# Substitutions in an Antibody Fv Directed at a Bacterial Nif3-like Protein

The surface covered by this antibody Fv was mostly helical, a patch of hydrophobic side chains flanked by charged ones, with a stretch of loop to one side. It belonged to a bacterial Nif3-like dinuclear metal center hexameric protein. All structures and outcomes described here were model predictions, and none was tested by experiment.

Target sequence: MSNVQQLLEQYVKAVRFPDVSGFEILELLDIRSSLALRESELDEAQQAQLEEADSLFLHHIPLLYERISTLGPLSELRRRAAVPCSHWWWYLEKLVLREPIKG

Starting design: VH: QVQLVQSGAEVKKPGSSVKVSCKASGYTKRFTYIHWVRQAPGQGLEWMGVILPLFDLSDYNQRFKGRVTITADESTSTAYMELSSLRSEDTAVYYCARSDSVSFEFDYWGQGTLVTVSS VL: DIVMTQTPLSLSVTPGQPASISCRSSRSVDDYSFNYSVHWYLQKPGQSPQLLIYKASNRFIGVPDRFSGSGSGTDFTLKISRVEAEDVGVYYCSQGTHTQITFGQGTKLEIK

Predicted starting complex, target first:
Amino acid sequence: MSNVQQLLEQYVKAVRFPDVSGFEILELLDIRSSLALRESELDEAQQAQLEEADSLFLHHIPLLYERISTLGPLSELRRRAAVPCSHWWWYLEKLVLREPIKG
Amino acid sequence: QVQLVQSGAEVKKPGSSVKVSCKASGYTKRFTYIHWVRQAPGQGLEWMGVILPLFDLSDYNQRFKGRVTITADESTSTAYMELSSLRSEDTAVYYCARSDSVSFEFDYWGQGTLVTVSS
Amino acid sequence: DIVMTQTPLSLSVTPGQPASISCRSSRSVDDYSFNYSVHWYLQKPGQSPQLLIYKASNRFIGVPDRFSGSGSGTDFTLKISRVEAEDVGVYYCSQGTHTQITFGQGTKLEIK
């Protein structure tokens, strides 16, 4: 089964080319959440790829935040997605301001 | 198997509104987009808009100038398209179609709903 | 809006012969993340459209391998290696780049 490998490849590609629409960024956040649920399936090489991709994500936060904000407030998007606060990639408005993510 | 079942044909007068439903059944992905596409008699396909029901996010073809409203009810897995200020040119078959990707290929289509606008 | 122009608009083919349908976009649709949100559909007489090819070249499940898609930039092609009677109908290309979807005018395929 290469399902988790496909998710990882999608995430890596998306963070390398982040200048896309808000809908595309919303899908990116969902892909990263899916990877988090399956993190135990990643081998050491895949975990390293995920960490590198997360670093690229963090580098692009201002652009990602700008684009996803066209859809509406992130707090409302998180509420509808019912995501846990441990999924830090859903908290772009706090990451831009370097605020703690606390419930 | 995914199925999209639409409401029945309607006959409308100019100036009125129509609301067509599209019930999705079978497997639906969490990020499922429902699109509306219409086809006038003997004509091609015209995209009207999209909704992502999980987030209540929609977008529209600007050619309709705010006459179209797309909504969804997640509890019934049903999307709705309402077209207002109907004209005779709005006579068409209205389709709903599904995508589970932002590349917006439409992998499953409803059976179509004929809306006839006549005086 | 991106205009999708199909050629030819009508095609009459002897069974067993190949067919080729072209779709040209008014602007480049190259997008490094999505790689061409250009898709092909067949609408058989009296039916809803059905997906044949997605993202320019990927055959949808259940579609016979005599159908293939290719192209990049502004030029995209659907090919049928050997036309069969059940292939009659109207073929549409579409583009879905950045949420404003547009369709080509359609190409009617008939058996000669």
């Amino acid at each position: 089964m290469s399902n988790v490998q496909q998710l990882l490849e999608q995430y890596v590609k998306a963070v390398r080319f982040p200048d896309v629409s808000g809908f595309e960024i919303l899908e990116l956040l969902d892909i990263r959440s899916s990877l988090a649920l399956r993190e135990s399936e990643l081998d050491e090489a895949q975990q390293a790829q995920l960490e590198e991709a997360d670093s690229l994500f963090l580098h692009h936060i201002p652009l990602l935040y700008e684009r996803i904000s066209t859809l509406g407030p992130l707090s409302e998007l998180r509420r509808r997605a019912a995501v846990p606060c441990s999924h830090w990639w859903w908290y772009l408005e706090k990451l831009v301001l370097r605020e703690p993510i606390k419930g | 198997q995914v199925q999209l079942v639409q409401s029945g044909a309607e006959v409308k007068k100019p100036g009125s509104s129509v609301k067509v439903s599209c019930k999705a059944s079978g497997y639906t992905k969490r990020f499922t987009y429902i699109h509306w596409v219409r086809q006038a008699p003997g004509q091609g396909l015209e995209w009207m808009g999209v909704i992502l029901p999980l987030f209540d996010l929609s977008d529209y073809n600007q050619r309709f100038k705010g006459r179209v409203t797309i909504t969804a009810d997640e509890s019934t897995s049903t999307a709705y398209m309402e077209l207002s200020s109907l004209r005779s040119e709005d006579t068409a078959v209205y389709y709903c179609a599904r995508s589970d990707s932002v590349s917006f290929e439409f992998d499953y289509w409803g059976q179509g709903t004929l809306v006839t606008v006549s005086s | 809006d991106i205009v999708m122009t199909q050629t030819p608009l009508s095609l009459s083919v002897t069974p067993g012969q190949p067919a080729s349908i072209s779709c040209r976009s008014s602007r480049s649709v190259d997008d490094y993340s999505f790689n061409y949100s250009v898709h092909w559909y067949l609408q058989k007489p009296g039916q809803s459209p059905q997906l044949l090819i997605y993202k320019a070249s990927n055959r949808f499940i259940g579609v016979p391998d005599r159908f293939s898609g290719s192209g990049s930039g502004t030029d995209f092609t659907l090919k049928i290696s050997r036309v069969e009677a059940e292939d009659v109908g109207v073929y549409y290309c579409s583009q879905g780049t950045h949420t404003q979807i547009t369709f080509g005018q359609g190409t009617k395929l008939e058996i000669k």

Numbering runs sequentially along each chain and follows no antibody scheme. Binder residues are labelled VH or VL, and residues without a label belong to the target.

In the starting design, VH loops gathered around F23 and reached across L26 and L77 to R80, while CDR-L1 lay against F17 and E24. Each trial altered the best design so far and was judged against it.

## Trial 1: VH L57F

VH L57, in CDR-H2, rested against F23 and L71 and was replaced with phenylalanine. The model suggested that this substitution left affinity far lower than before.

The variant could not be placed reliably on the target. Phenylalanine is hydrophobic like leucine, but its rigid ring was probably too bulky for the space. The starting design was retained.

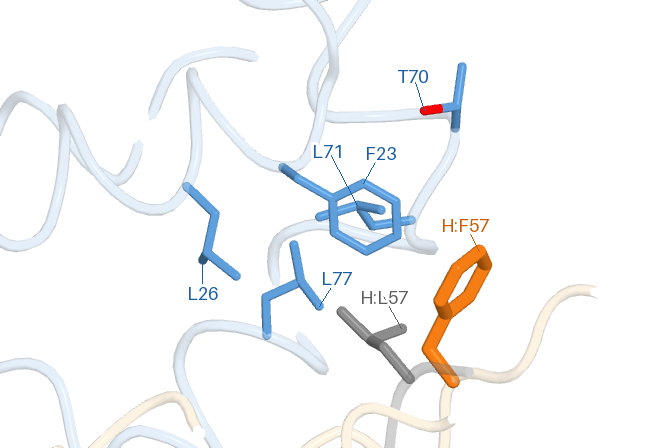
VH L57F beside target F23, L26, L71 and L77, with the old side chain in gray, the new one in orange and target residues in blue. Throughout, dashed lines are the polar contacts of just the one model drawn; the discussion ignores those that don't recur across predictions.

## Trial 2: VL F34G

VL F34G removed a CDR-L1 ring that lay against E24. If the binder underwent this substitution, its complex was expected to form much less readily.

No dependable binding position emerged. Glycine offers no side chain and frees the backbone, so it may have both removed a contact and loosened the loop. The phenylalanine stayed.

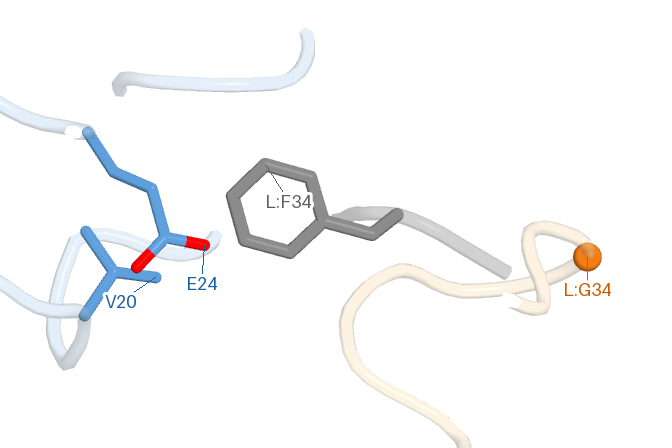
VL F34G near target V20 and E24, with the variant laid onto the earlier design's pose.

## Trial 3: VH Y33I

VH Y33, in CDR-H1, touched the ring of F23 and was changed to isoleucine. Were the binder to take on this substitution, the predicted result would be a loss of binding.

The variant's placement was uncertain. A shorter, branched side chain presumably could not replace tyrosine's flat aromatic face and hydroxyl group, and it was not adopted.

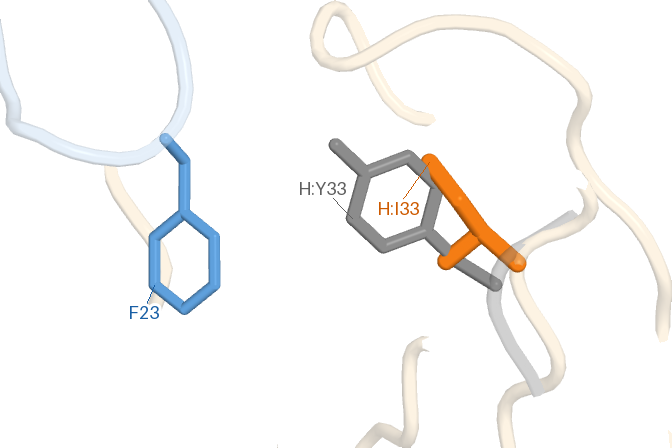
VH Y33I beside target F23.

## Trial 4: VL S33Q

VL S33, in CDR-L1, formed a hydrogen bond to the backbone of F17 and was lengthened to glutamine. Against the best design so far, the variant was predicted to bind about equally well.

Glutamine preserved the hydrogen bond and also reached V20. The position apparently accepted either polar side chain, and the added contact brought no clear benefit. Serine was kept.

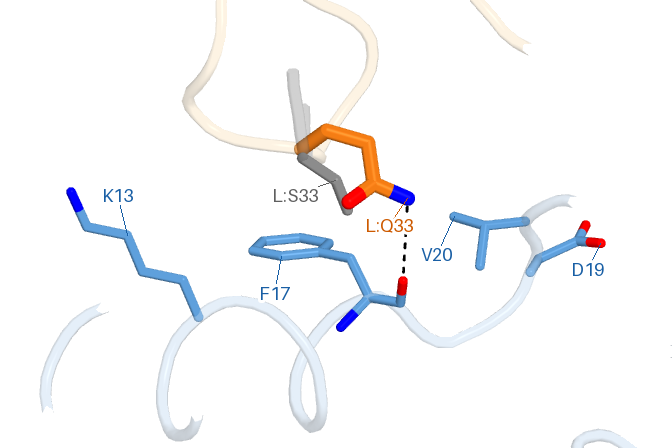
VL S33Q among target K13, F17, D19 and V20.

## Trial 5: VL Y32G

The neighboring VL Y32 leaned on F17 and was reduced to glycine. What this did to predicted binding was to weaken it sharply.

The model found no convincing arrangement of the complex. As in trial 2, the loss of a large ring, a more flexible CDR-L1, or both could have been responsible. The substitution was discarded.

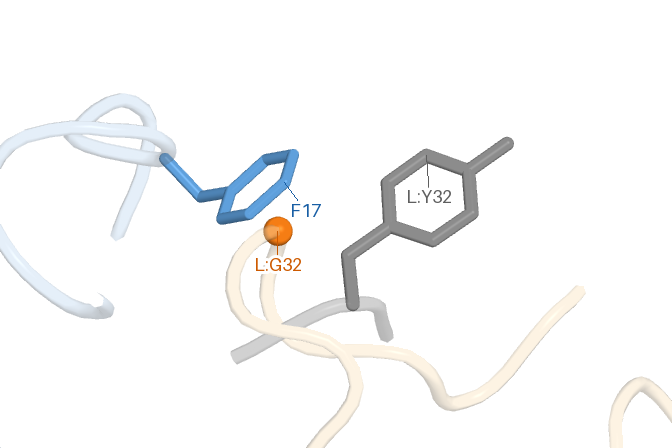
VL Y32G beside target F17.

## Trial 6: VH S101A

VH S101A removed the hydroxyl from a CDR-H3 serine that only grazed E27. The model suggested that affinity fell.

The variant had no well-defined position on the target, a result that so marginal a contact did not explain. The hydroxyl may have helped to shape the loop. The starting design remained the best design so far.

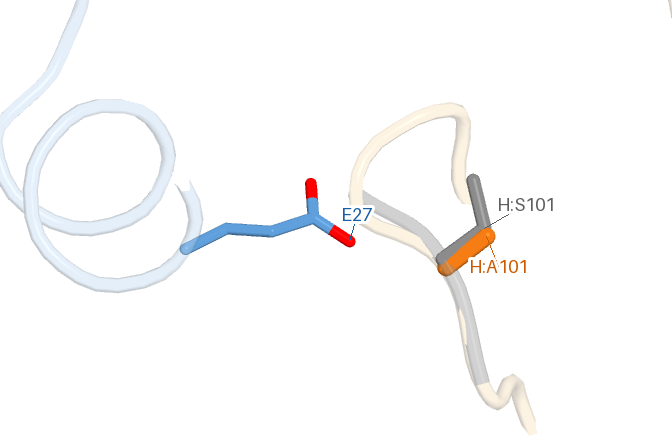
VH S101A near target E27.

## Trial 7: VH L57V

VH L57, the leucine against F23 and L71, was shortened to valine. With this substitution, the complex was expected to form much more readily.

Valine kept both contacts, and others appeared nearby. VH Y33 formed a hydrogen bond to E27, VH V50 met F23, and the backbone of VH L54 formed a hydrogen bond to R80. Together with trial 1, this suggested a tight site where a smaller hydrophobic residue let the surrounding loops settle closer. VH L57V was carried forward.

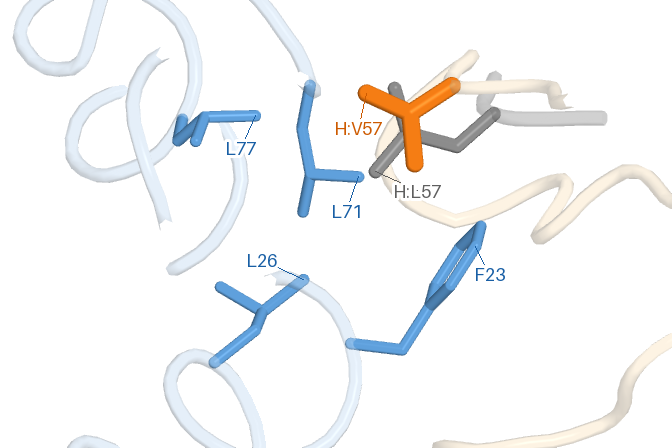
VH L57V among target F23, L26, L71 and L77.

## Trial 8: VH R30L

VH R30, in CDR-H1, made a salt bridge with D30 and a hydrogen bond to the backbone of A81. Were it to become leucine, the predicted result would be a large loss of binding.

Leucine held no lasting contact with the target, and VH D56 also lost a contact with R80. Arginine's reach and charged tip probably allowed it to link two parts of the surface, which a shorter, nonpolar residue could not do. Arginine was retained.

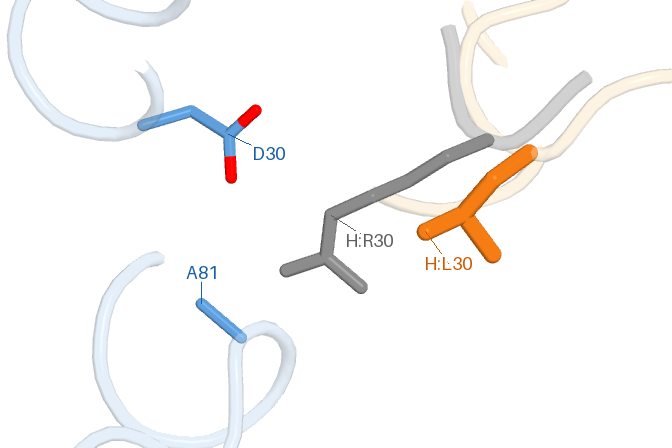
VH R30L near target D30 and A81.

## Trial 9: VH Y33K and VH F55L

Lysine replaced VH Y33, which touched F23 and hydrogen-bonded to E27. Leucine replaced VH F55, the CDR-H2 ring nestled among L26, L77, R80, A81 and W90. Against the best design so far, the pair was predicted to give a far poorer binder.

Lysine still touched F23 but lost the bond to E27, despite its complementary charge. Leucine kept its other neighbors but no longer reached W90. VH F31 also parted from E27, and VH V102 from F23. The interface appeared to have loosened, although the blame could not be divided between the substitutions. Neither was kept.

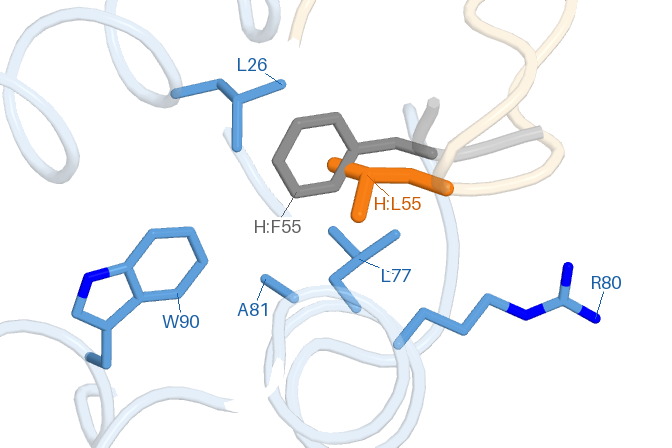
VH F55L, one of the two substitutions, among target L26, L77, R80, A81 and W90.

## Trial 10: VH F55D

VH F55 alone was changed to aspartate, within the same cluster of L26, L77, R80, A81 and W90. The effect on predicted binding was a steep reduction.

Aspartate retained only the L26 contact, with a backbone hydrogen bond to R80. The bond from VH R30 to A81 and a salt bridge from VH D56 to R80 both disappeared. Even with R80 close by, a small charged group was probably ill suited to this largely hydrophobic hollow. Phenylalanine stayed.

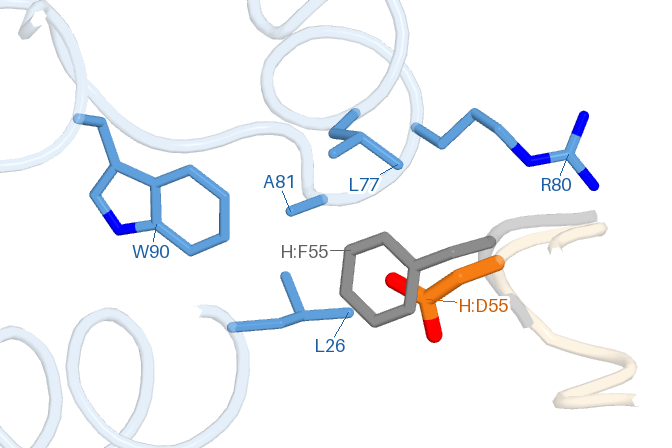
VH F55D among target L26, L77, R80, A81 and W90.

## Trial 11: VH P53D

VH P53, a CDR-H2 proline that just brushed R80, became aspartate. The model suggested that this left affinity far lower.

Aspartate found no stable partner. VH R30 gained some packing against D30, but R80 lost both its hydrogen bond to the VH L54 backbone and its contact with VH F55. Proline had probably held the loop in a shape that presented these neighbors to the target, and it was retained.

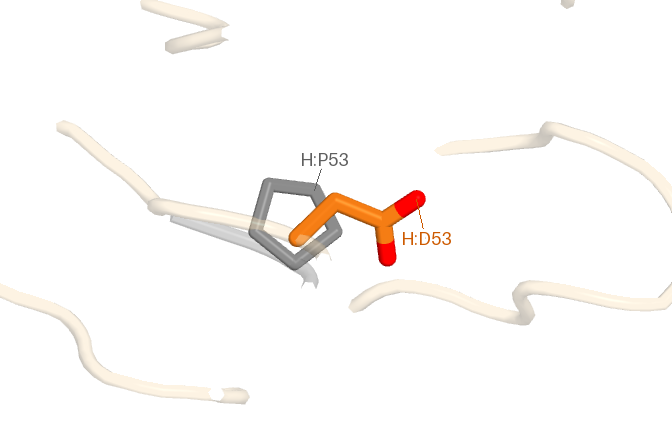
VH P53D, with no target residue close enough to be drawn.

## Trial 12: VH R30N and VL F34L

Asparagine replaced VH R30, the partner of D30 and A81. Leucine replaced VL F34, which by this stage only skimmed K13. If the binder underwent both substitutions, its complex was expected to form far less readily.

No trustworthy placement was obtained. Loss of the arginine's salt bridge was a plausible cause, given trial 8, but the VL substitution could also have contributed. Both were dropped.

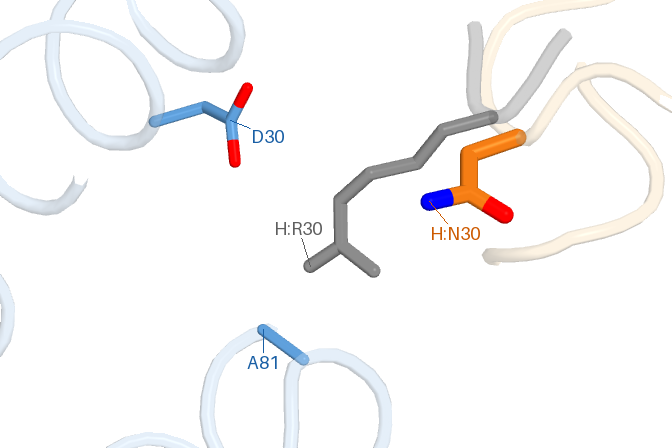
VH R30N, one of the two substitutions, near target D30 and A81.

## Trial 13: VL T99S

VL T99, in CDR-L3, lay against F23 and was trimmed to serine. Were the binder to take on this substitution, essentially no change in binding would be expected.

Serine still touched F23, although VH D56 lost a contact with R80. The threonine methyl group seemed to contribute little, and the best design so far was unchanged.

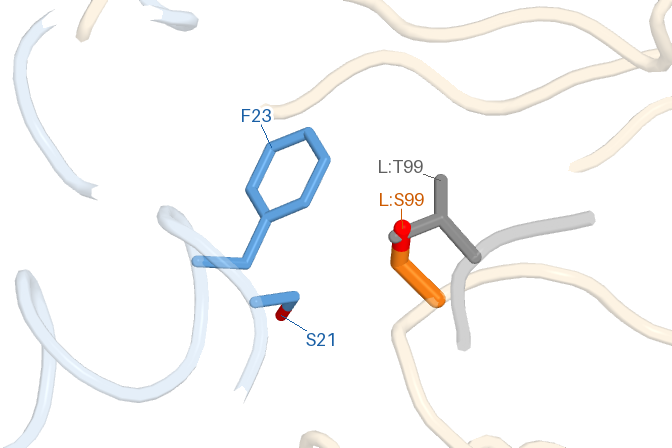
VL T99S beside target S21 and F23.

## Trial 14: VH V102S

VH V102, in CDR-H3, sat against F23, E24 and E27 and was replaced with serine. Against the best design so far, this was predicted to give a better binder.

Serine stayed in contact with F23 and E24 and formed hydrogen bonds to E27 through both its backbone and its side chain. At this acidic edge of the hydrophobic patch, a small hydrogen-bond donor probably suited the carboxylate better than valine had. VH V102S was carried forward.

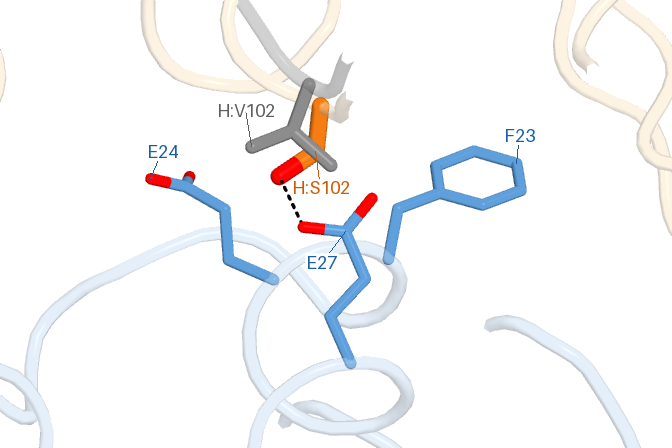
VH V102S beside target F23, E24 and E27.

## Trial 15: VH L54F and VL H98N

Phenylalanine replaced VH L54, whose backbone was hydrogen-bonded to R80. Asparagine replaced VL H98, a CDR-L3 residue resting on V20. What the pair did to predicted binding was to improve it.

Phenylalanine kept the backbone bond and added packing against R80, while asparagine made only glancing contact with V20 and S21. Aromatic rings often associate favorably with arginine, which offered one explanation, but neither substitution was tried alone. Both were carried forward.

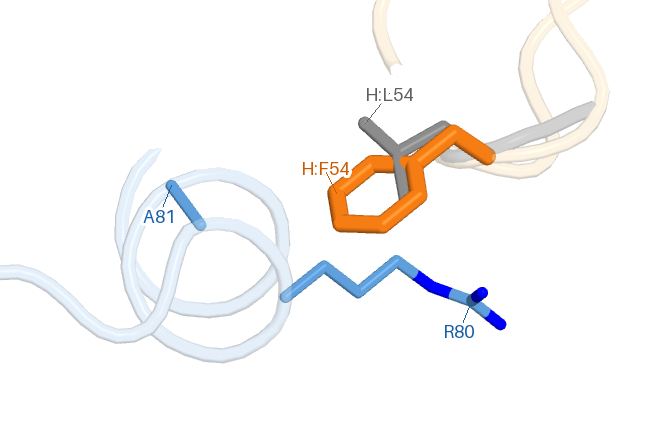
VH L54F, one of the two substitutions, beside target R80 and A81.

## Trial 16: VL Y32F and VL Y36V

VL Y32, which lay on F17, became phenylalanine. VL Y36, also in CDR-L1, touched and hydrogen-bonded to K13 and became valine. The model suggested that affinity stayed about where it was.

The new phenylalanine left F17 and only brushed D19 and V20, and valine made no persistent contact. VL F34, however, now lay against K13 and A14. The loop had apparently traded one set of contacts for another, so neither tyrosine contact seemed indispensable. The pair was not adopted.

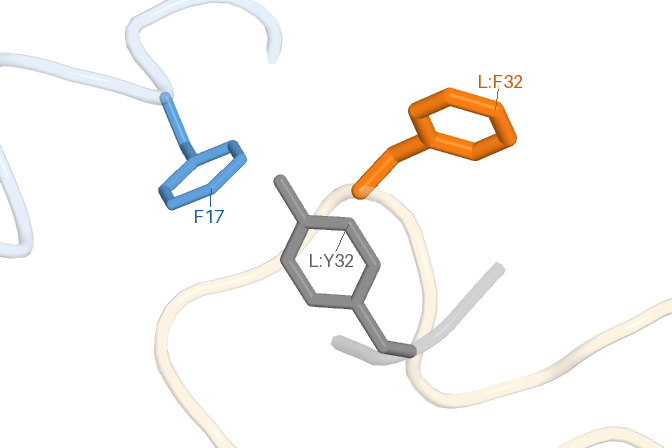
VL Y32F, one of the two substitutions, near target F17, with the old binder laid onto the new pose.

## Trial 17: VH F55G and VL Y32F

Glycine replaced VH F55 in its hollow among L26, L77, R80, A81 and W90, and phenylalanine replaced VL Y32 beside F17. With both substitutions, the complex was expected to form much less readily.

The model could not settle on a binding position. Emptying the hollow was the likelier cause, since VL Y32F had been tolerated in trial 16, though with a different partner substitution. Neither was kept.

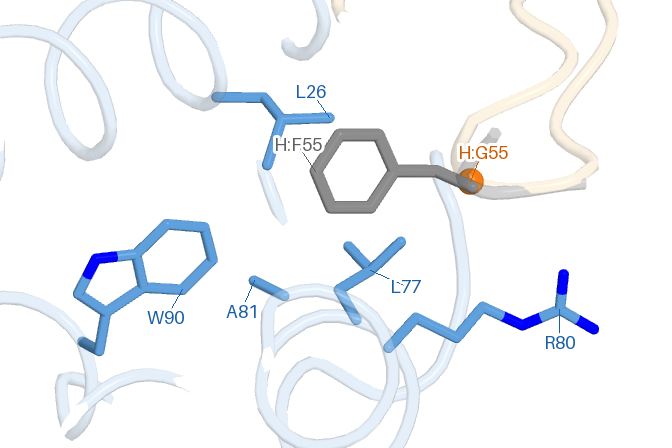
VH F55G, one of the two substitutions, among target L26, L77, R80, A81 and W90.

## The final design

The best design overall came from trial 15 and carried VH L54F, VH L57V, VH V102S and VL H98N. It was predicted to bind far better than the starting design, and its interface was modelled with confidence.

Final design: VH: QVQLVQSGAEVKKPGSSVKVSCKASGYTKRFTYIHWVRQAPGQGLEWMGVILPFFDVSDYNQRFKGRVTITADESTSTAYMELSSLRSEDTAVYYCARSDSSSFEFDYWGQGTLVTVSS VL: DIVMTQTPLSLSVTPGQPASISCRSSRSVDDYSFNYSVHWYLQKPGQSPQLLIYKASNRFIGVPDRFSGSGSGTDFTLKISRVEAEDVGVYYCSQGTNTQITFGQGTKLEIK

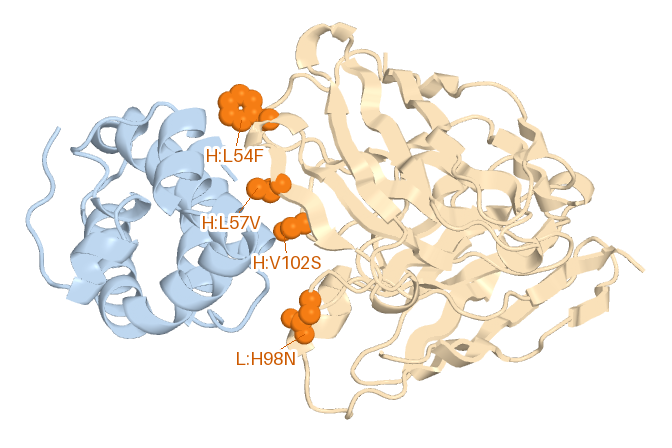
The whole final complex, with the target in pale blue, the binder in pale orange and side chains that differ from the start as orange spheres.

## What the target wants from a binder

The predictions favored a close-fitting hydrophobic center around F23, which was surrounded by VH Y33, V50, L52, V57, S102 and F104 and by VL T99. Tyrosine was preferred at VH 33, and a small hydrophobic side chain at VH 57. The hollow lined by L26, L77, R80, A81 and W90 was best served by phenylalanine at VH 55.

Around this center, the models favored specific polar partners: arginine at VH 30 for D30 and the A81 backbone, and hydroxyl groups at VH 33 and VH 102 for E27. R80 was met by the salt bridge from VH D56 and by the backbone and ring of VH F54, although that ring's benefit was seen only together with VL H98N. VH P53 and VH S101 were worth preserving despite their faint contacts, possibly for loop shape.

The VL side tolerated more variation, including glutamine at VL 33 and serine at VL 99. The changes to avoid, according to the predictions, were glycine in place of the rings at VL 32 and VL 34, added bulk at VH 57, a small charged residue at VH 55, and loss of the arginine at VH 30.